# Engineering an antibody Fv against a response regulator

The target is a response regulator from an uncultured Jannaschia species: MRPEHDIPPETRPIRVLVLDDEPMILMGLRHTFISAGFEPICARSCAKALKAIDERSPDVAILDVNLGHETCEVVAHRLRKMQVPFALHTGDLDRQGELVTRLAAAILAKPSFPETIVQVVQNLHRDRTETSSEEFGAKVR

The starting Fv, with each chain numbered sequentially: VH: QVQLVQSGAEVKKPGASVKVSCETSGYTFTILPVSWVRQAPGHGLEWMGWIFFFGVLANYAQKLQGRVTMTTDTSTSTAYMELRSLRSDDTAVYYCARGSYSPLYFAYWGQGTLVTVSS VL: DIQMTQSPSSVSASVGDRVTITCRASQGIENFLAWFQHKPGKAPKLLIYASNTLQSGVPSRFSGSGSGTDFTLTISSLQPEDFATYYCQQYYDVPLTFGQGTRLEIK

All structures and binding outcomes here come from computation, not from measurement.

## The heavy-chain loops

Heavy p.Leu57Gln with p.Tyr101Arg is predicted to render the binder far less potent than the starting design, which remains the baseline. In CDR-H3, arginine keeps the tyrosine's packing against target Pro85 and Arg128, reaches Asp127 and hydrogen-bonds to the Arg128 backbone. Heavy residue 57 only grazes target Thr101 either way. The pose shifts, but these contacts do not explain the loss.

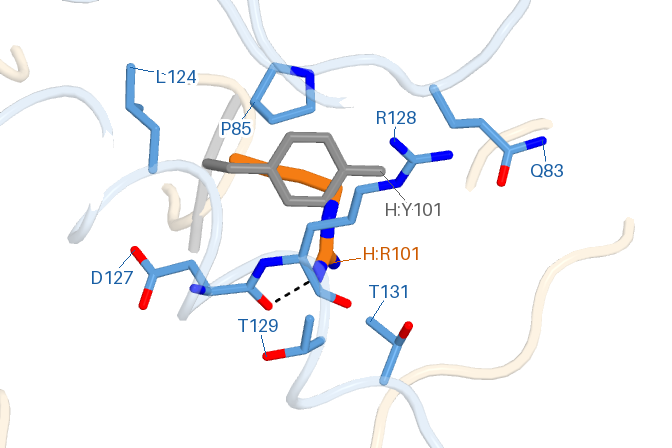
Heavy p.Tyr101Arg, with the old side chain gray, the new one orange, and target residues including Pro85, Asp127 and Arg128 blue. Dashes in these pictures mark polar contacts in a single prediction; only those that persist from model to model count as bonds in the text.

Taken as a whole, the mutant with heavy p.Leu32Tyr and p.Gly99Thr is expected to bind more tightly, and it becomes the baseline. In CDR-H1, leucine rests on target Ala106, whereas tyrosine, in a shifted pose, lies against Leu124 and hydrogen-bonds to Asp127. A ring tipped with a hydroxyl plausibly suits this mixed nonpolar and acidic patch. Heavy residue 99 makes no lasting contact in either form, though threonine could help by shaping CDR-H3.

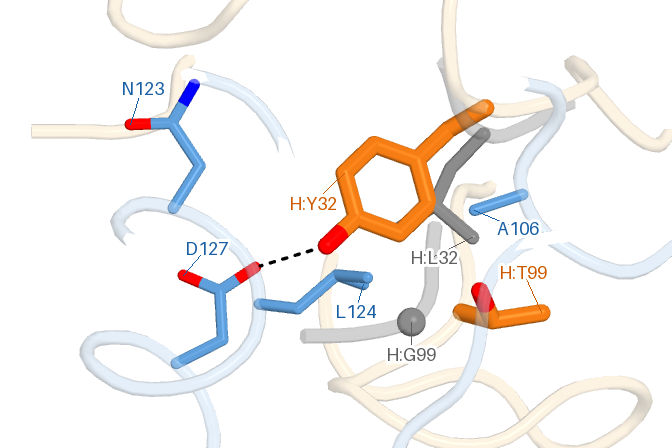
Heavy p.Leu32Tyr and p.Gly99Thr, with target Ala106, Leu124 and Asp127.

In the mutant with heavy p.Thr28Asp and p.Tyr32Ser, modelled binding is far weaker than in the baseline, so neither is kept. Aspartate loses the threonine's hydrogen bond to target Asn123. Serine gives up the tyrosine's hold on target Leu124 and Asp127, probably because it is too short to reach them.

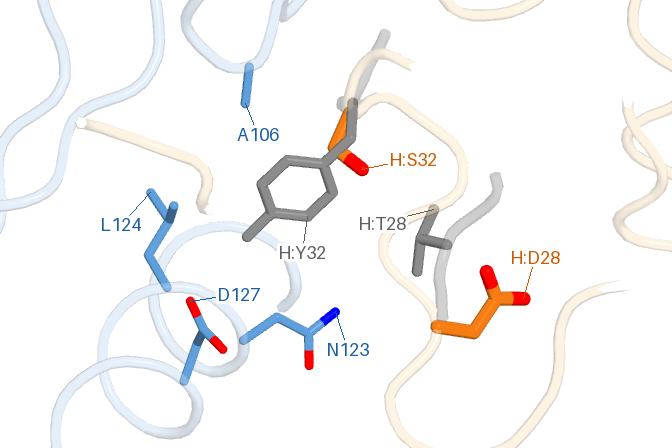
Heavy p.Thr28Asp and p.Tyr32Ser, with target Asn123, Leu124 and Asp127.

## The light-chain loops and their heavy-chain partners

Within the binder, light p.Glu30Asp with p.Asn31Ser sharply decreases predicted affinity, and the baseline stands. In CDR-L1, Glu30 hydrogen-bonds to target His77 and forms a salt bridge with target Lys81, whose backbone bonds to light Asn31. Shorter side chains may fail to span these gaps, but the mutant cannot be placed reliably enough to tell.

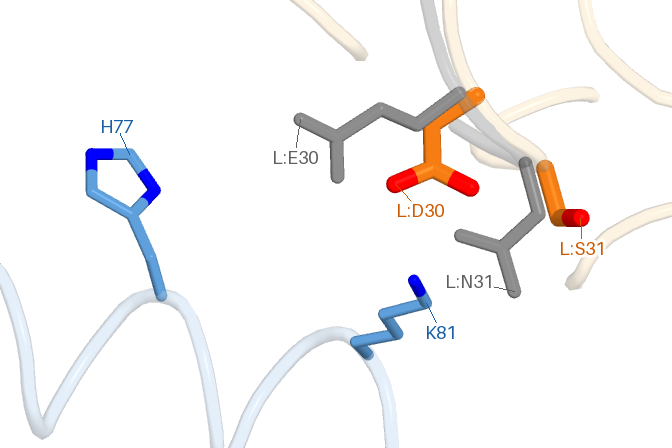
Light p.Glu30Asp and p.Asn31Ser, with target His77 and Lys81.

Heavy p.Tyr108Asn with light p.Val94Ile renders the binder much less potent in the model, and both are dropped. Heavy residue 108 has no persistent target contact before or after. In CDR-L3, valine packs against target Arg102, which the bulkier isoleucine only brushes. The salt bridge from heavy Arg98 to target Asp127 also disappears, so some of the harm may be indirect.

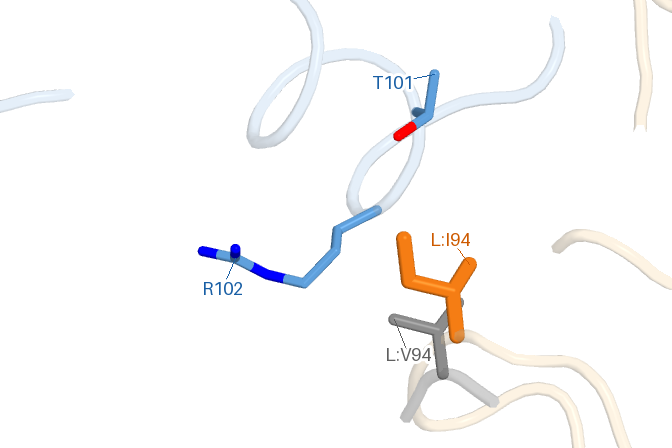
Light p.Val94Ile, with target Thr101 and Arg102.

The mutant combining heavy p.Tyr32Met and p.Leu57Asp is expected to bind far less tightly, and it is set aside. Methionine settles on target Ala106 instead of Leu124 and has no hydroxyl for Asp127. In CDR-H2, aspartate trades the leucine's packing against target Thr101 for a glancing contact with Gln96. Either loss could be responsible.

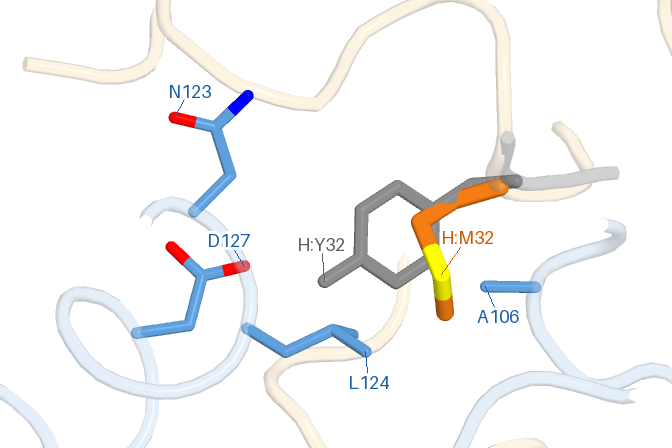
Heavy p.Tyr32Met, with target Ala106, Leu124 and Asp127.

With light p.Ala50Tyr and p.Tyr91Glu, computed binding is much weaker, leaving the baseline unchanged. Light Ala50 sits against target Gln83, and light Tyr91 bonds through its backbone to target Arg80. No dependable pose emerges for the mutant, so crowding by the new ring and disturbance of CDR-L3 by the new charge are only conjectures.

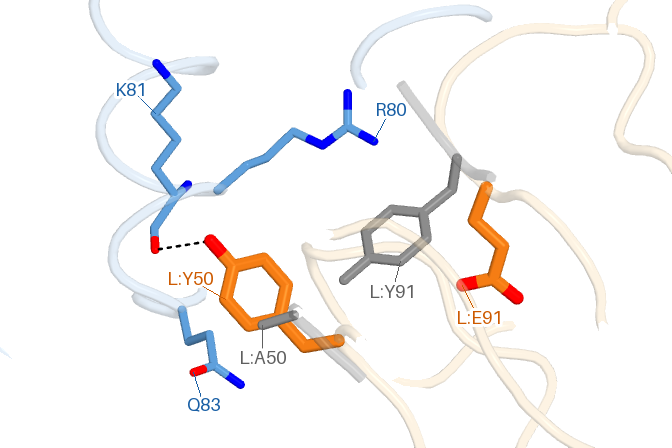
Light p.Ala50Tyr and p.Tyr91Glu, with target Arg80, Lys81 and Gln83.

Introducing heavy p.Tyr101Asn and light p.Phe32Glu greatly decreases predicted affinity, and neither is retained. The tyrosine covers target Gln83, Pro85, Asp127 and Arg128, while the phenylalanine lies across target His77, Arg80 and Lys81. Glutamate might seem a match for that basic patch, but the lost aromatic packing may outweigh any attraction. The mutant's own contacts are too uncertain to read.

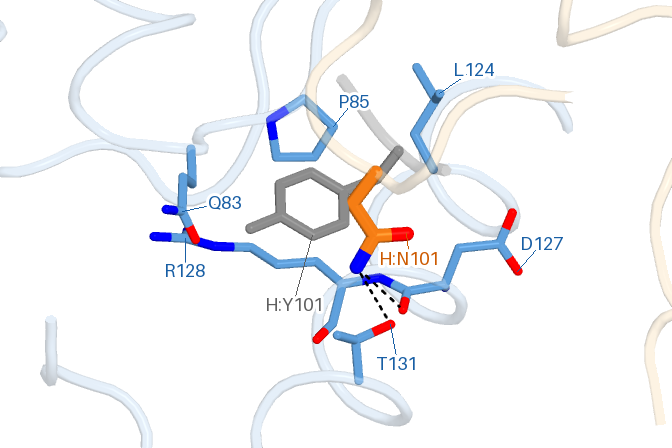
Heavy p.Tyr101Asn, with target Gln83, Pro85, Asp127 and Arg128.

## CDR-H3 and the surrounding loops

Heavy p.Phe52Met with p.Ser102Val is predicted to render the binder more potent, and both join the baseline. Serine hardly reaches target Arg80, whereas valine packs against Gln83 and Val84, and heavy Tyr105 gains a hydrogen bond to target Gln83. In CDR-H2, methionine keeps the ring's contacts with target Ala104 and Ile107 but not Ala105. The backbone hydrogen bond between heavy Ile31 and target Ile107 is lost. Better nonpolar packing by CDR-H3 may outweigh the losses, although neither substitution is tested alone.

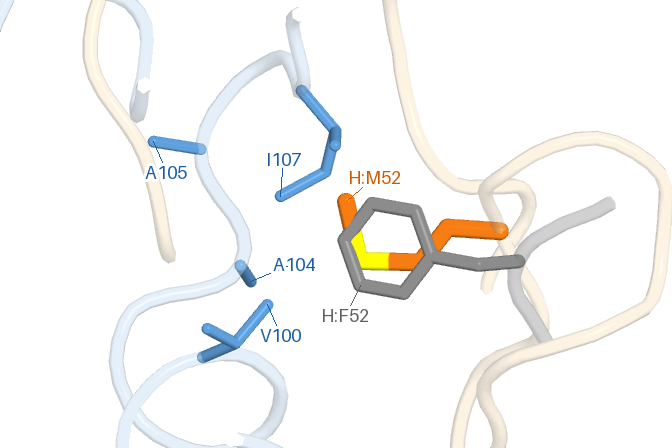
Heavy p.Phe52Met, with target Ala104, Ala105 and Ile107.

The mutant carrying heavy p.Tyr101Pro and p.Leu104Pro is expected to bind less tightly than this baseline, which stays. Heavy Pro101 merely skims target Pro85 and Leu124, where tyrosine packs broadly and hydrogen-bonds to Gln83. Heavy Pro104 loses the leucine's faint contacts with target Arg80 and Arg102 through Ala104. The prolines may also constrain the loop unfavorably.

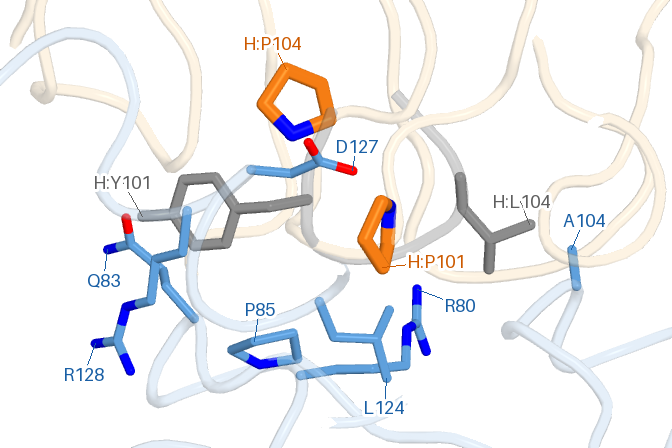
Heavy p.Tyr101Pro and p.Leu104Pro, with target Gln83, Pro85, Ala104 and Leu124.

In the mutant with heavy p.Ile31Leu and p.Tyr101Pro, modelled binding is about as strong as in the baseline, which is retained. Leucine keeps the isoleucine's contact with target Asn123 and adds Val120. Proline again loses the bond to target Gln83, but here rests on Asp127 and Arg128. The tyrosine therefore seems replaceable in some settings: either heavy Leu31 compensates, or the previous loss owes more to heavy Pro104.

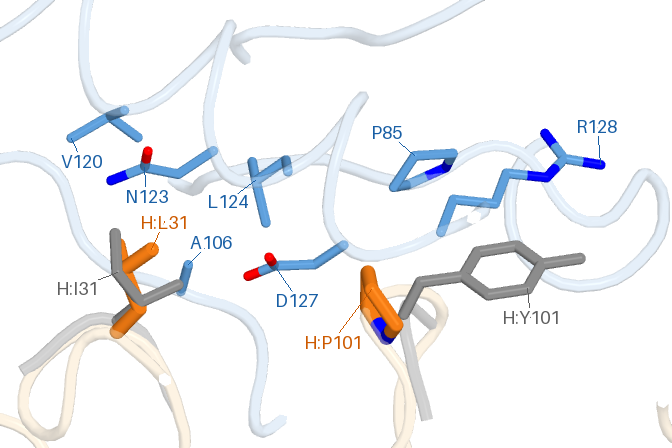
Heavy p.Ile31Leu and p.Tyr101Pro, with target Val120, Asn123, Asp127 and Arg128.

Within CDR-H1, heavy p.Tyr32Met with p.Pro33Val steeply decreases predicted affinity, and the pair is discarded. Valine meets target Ala104 more fully than proline does, but methionine finds no stable partner. Heavy Tyr27 picks up a hydrogen bond to target Asp127, apparently without making up for the lost grip of heavy Tyr32 on target Leu124 and Asp127.

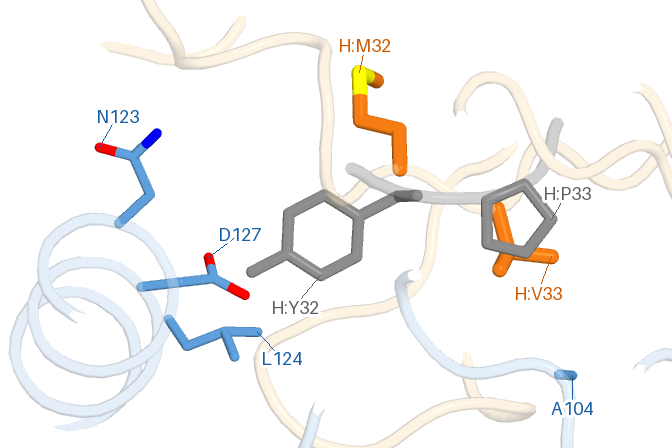
Heavy p.Tyr32Met and p.Pro33Val, with target Ala104, Leu124 and Asp127.

Heavy p.Leu104Pro with p.Tyr105Leu renders the binder far less potent by prediction, so the baseline holds. Neither new residue stays in touch with the target. Leucine lacks the hydroxyl with which tyrosine can bond to target Gln83, and proline again sheds the weak contacts of heavy Leu104, perhaps also distorting the loop.

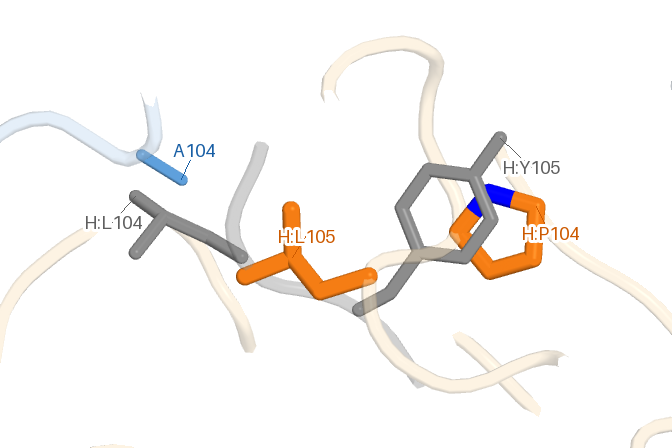
Heavy p.Leu104Pro and p.Tyr105Leu near target Ala104, with the old binder overlaid on the new pose.

The mutant with heavy p.Pro103Lys and light p.Phe32Ile is expected to bind far less tightly, and it is not adopted. Proline nestles against nonpolar target Phe86, Ala104 and Ala105. Lysine, in a shifted pose, instead meets target Gln83 and Thr131 and forms a salt bridge with Glu135. Isoleucine keeps target Arg80 and Lys81 but loses His77, and heavy Tyr32 lets go of target Leu124 and its bond to Asp127. The new charge pair seems poor compensation for this rearrangement.

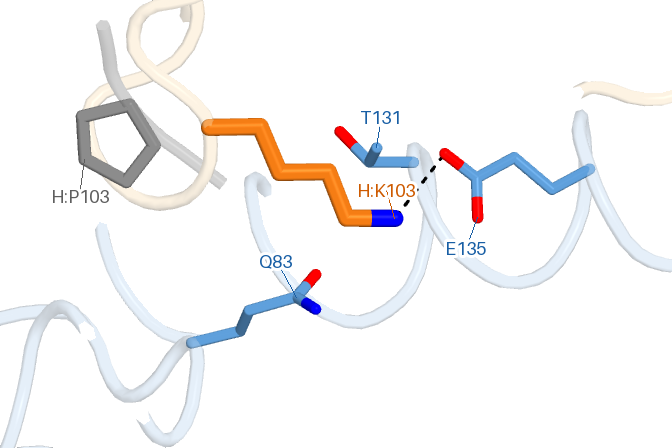
Heavy p.Pro103Lys near target Gln83, Thr131 and Glu135, with the old binder overlaid on the new pose.

## The whole interface

The best design, predicted to bind far more tightly than the start, carries heavy p.Leu32Tyr, p.Phe52Met, p.Gly99Thr and p.Ser102Val: VH: QVQLVQSGAEVKKPGASVKVSCETSGYTFTIYPVSWVRQAPGHGLEWMGWIMFFGVLANYAQKLQGRVTMTTDTSTSTAYMELRSLRSDDTAVYYCARTSYVPLYFAYWGQGTLVTVSS VL: DIQMTQSPSSVSASVGDRVTITCRASQGIENFLAWFQHKPGKAPKLLIYASNTLQSGVPSRFSGSGSGTDFTLTISSLQPEDFATYYCQQYYDVPLTFGQGTRLEIK

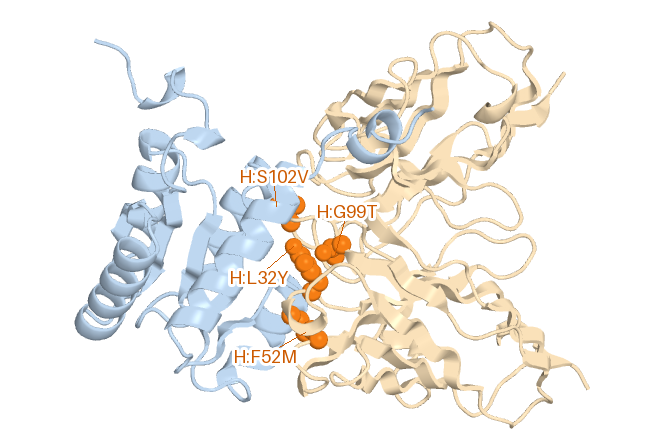
The final complex, with the target pale blue, the binder pale orange and the side chains that differ from the start as orange spheres.

Because the substitutions come in pairs, preferences at single positions are inferences. On the target helix bearing Asn123, Leu124 and Asp127, the predictions favor tyrosine at heavy 32, supported by a hydrogen bond from heavy Thr28 and a salt bridge from heavy Arg98. They favor nonpolar side chains at the center: heavy Met52 against target Ala104 and Ile107, heavy Val102 against target Gln83 and Val84, and heavy Pro103 against target Phe86. Heavy Tyr101 and Tyr105 supply hydrogen bonds to target Gln83, although proline at heavy 101 is tolerated alongside heavy Leu31. Around target His77, Arg80 and Lys81, the favored partners are a long acidic side chain at light 30 and an aromatic ring at light 32.

The predictions disfavor mutants that put serine or methionine at heavy 32, lysine at heavy 103, proline at heavy 104 or polar residues at heavy 57, as well as those that shorten the CDR-L1 side chains. Here they favor preserving established packing over trading it for a new charge.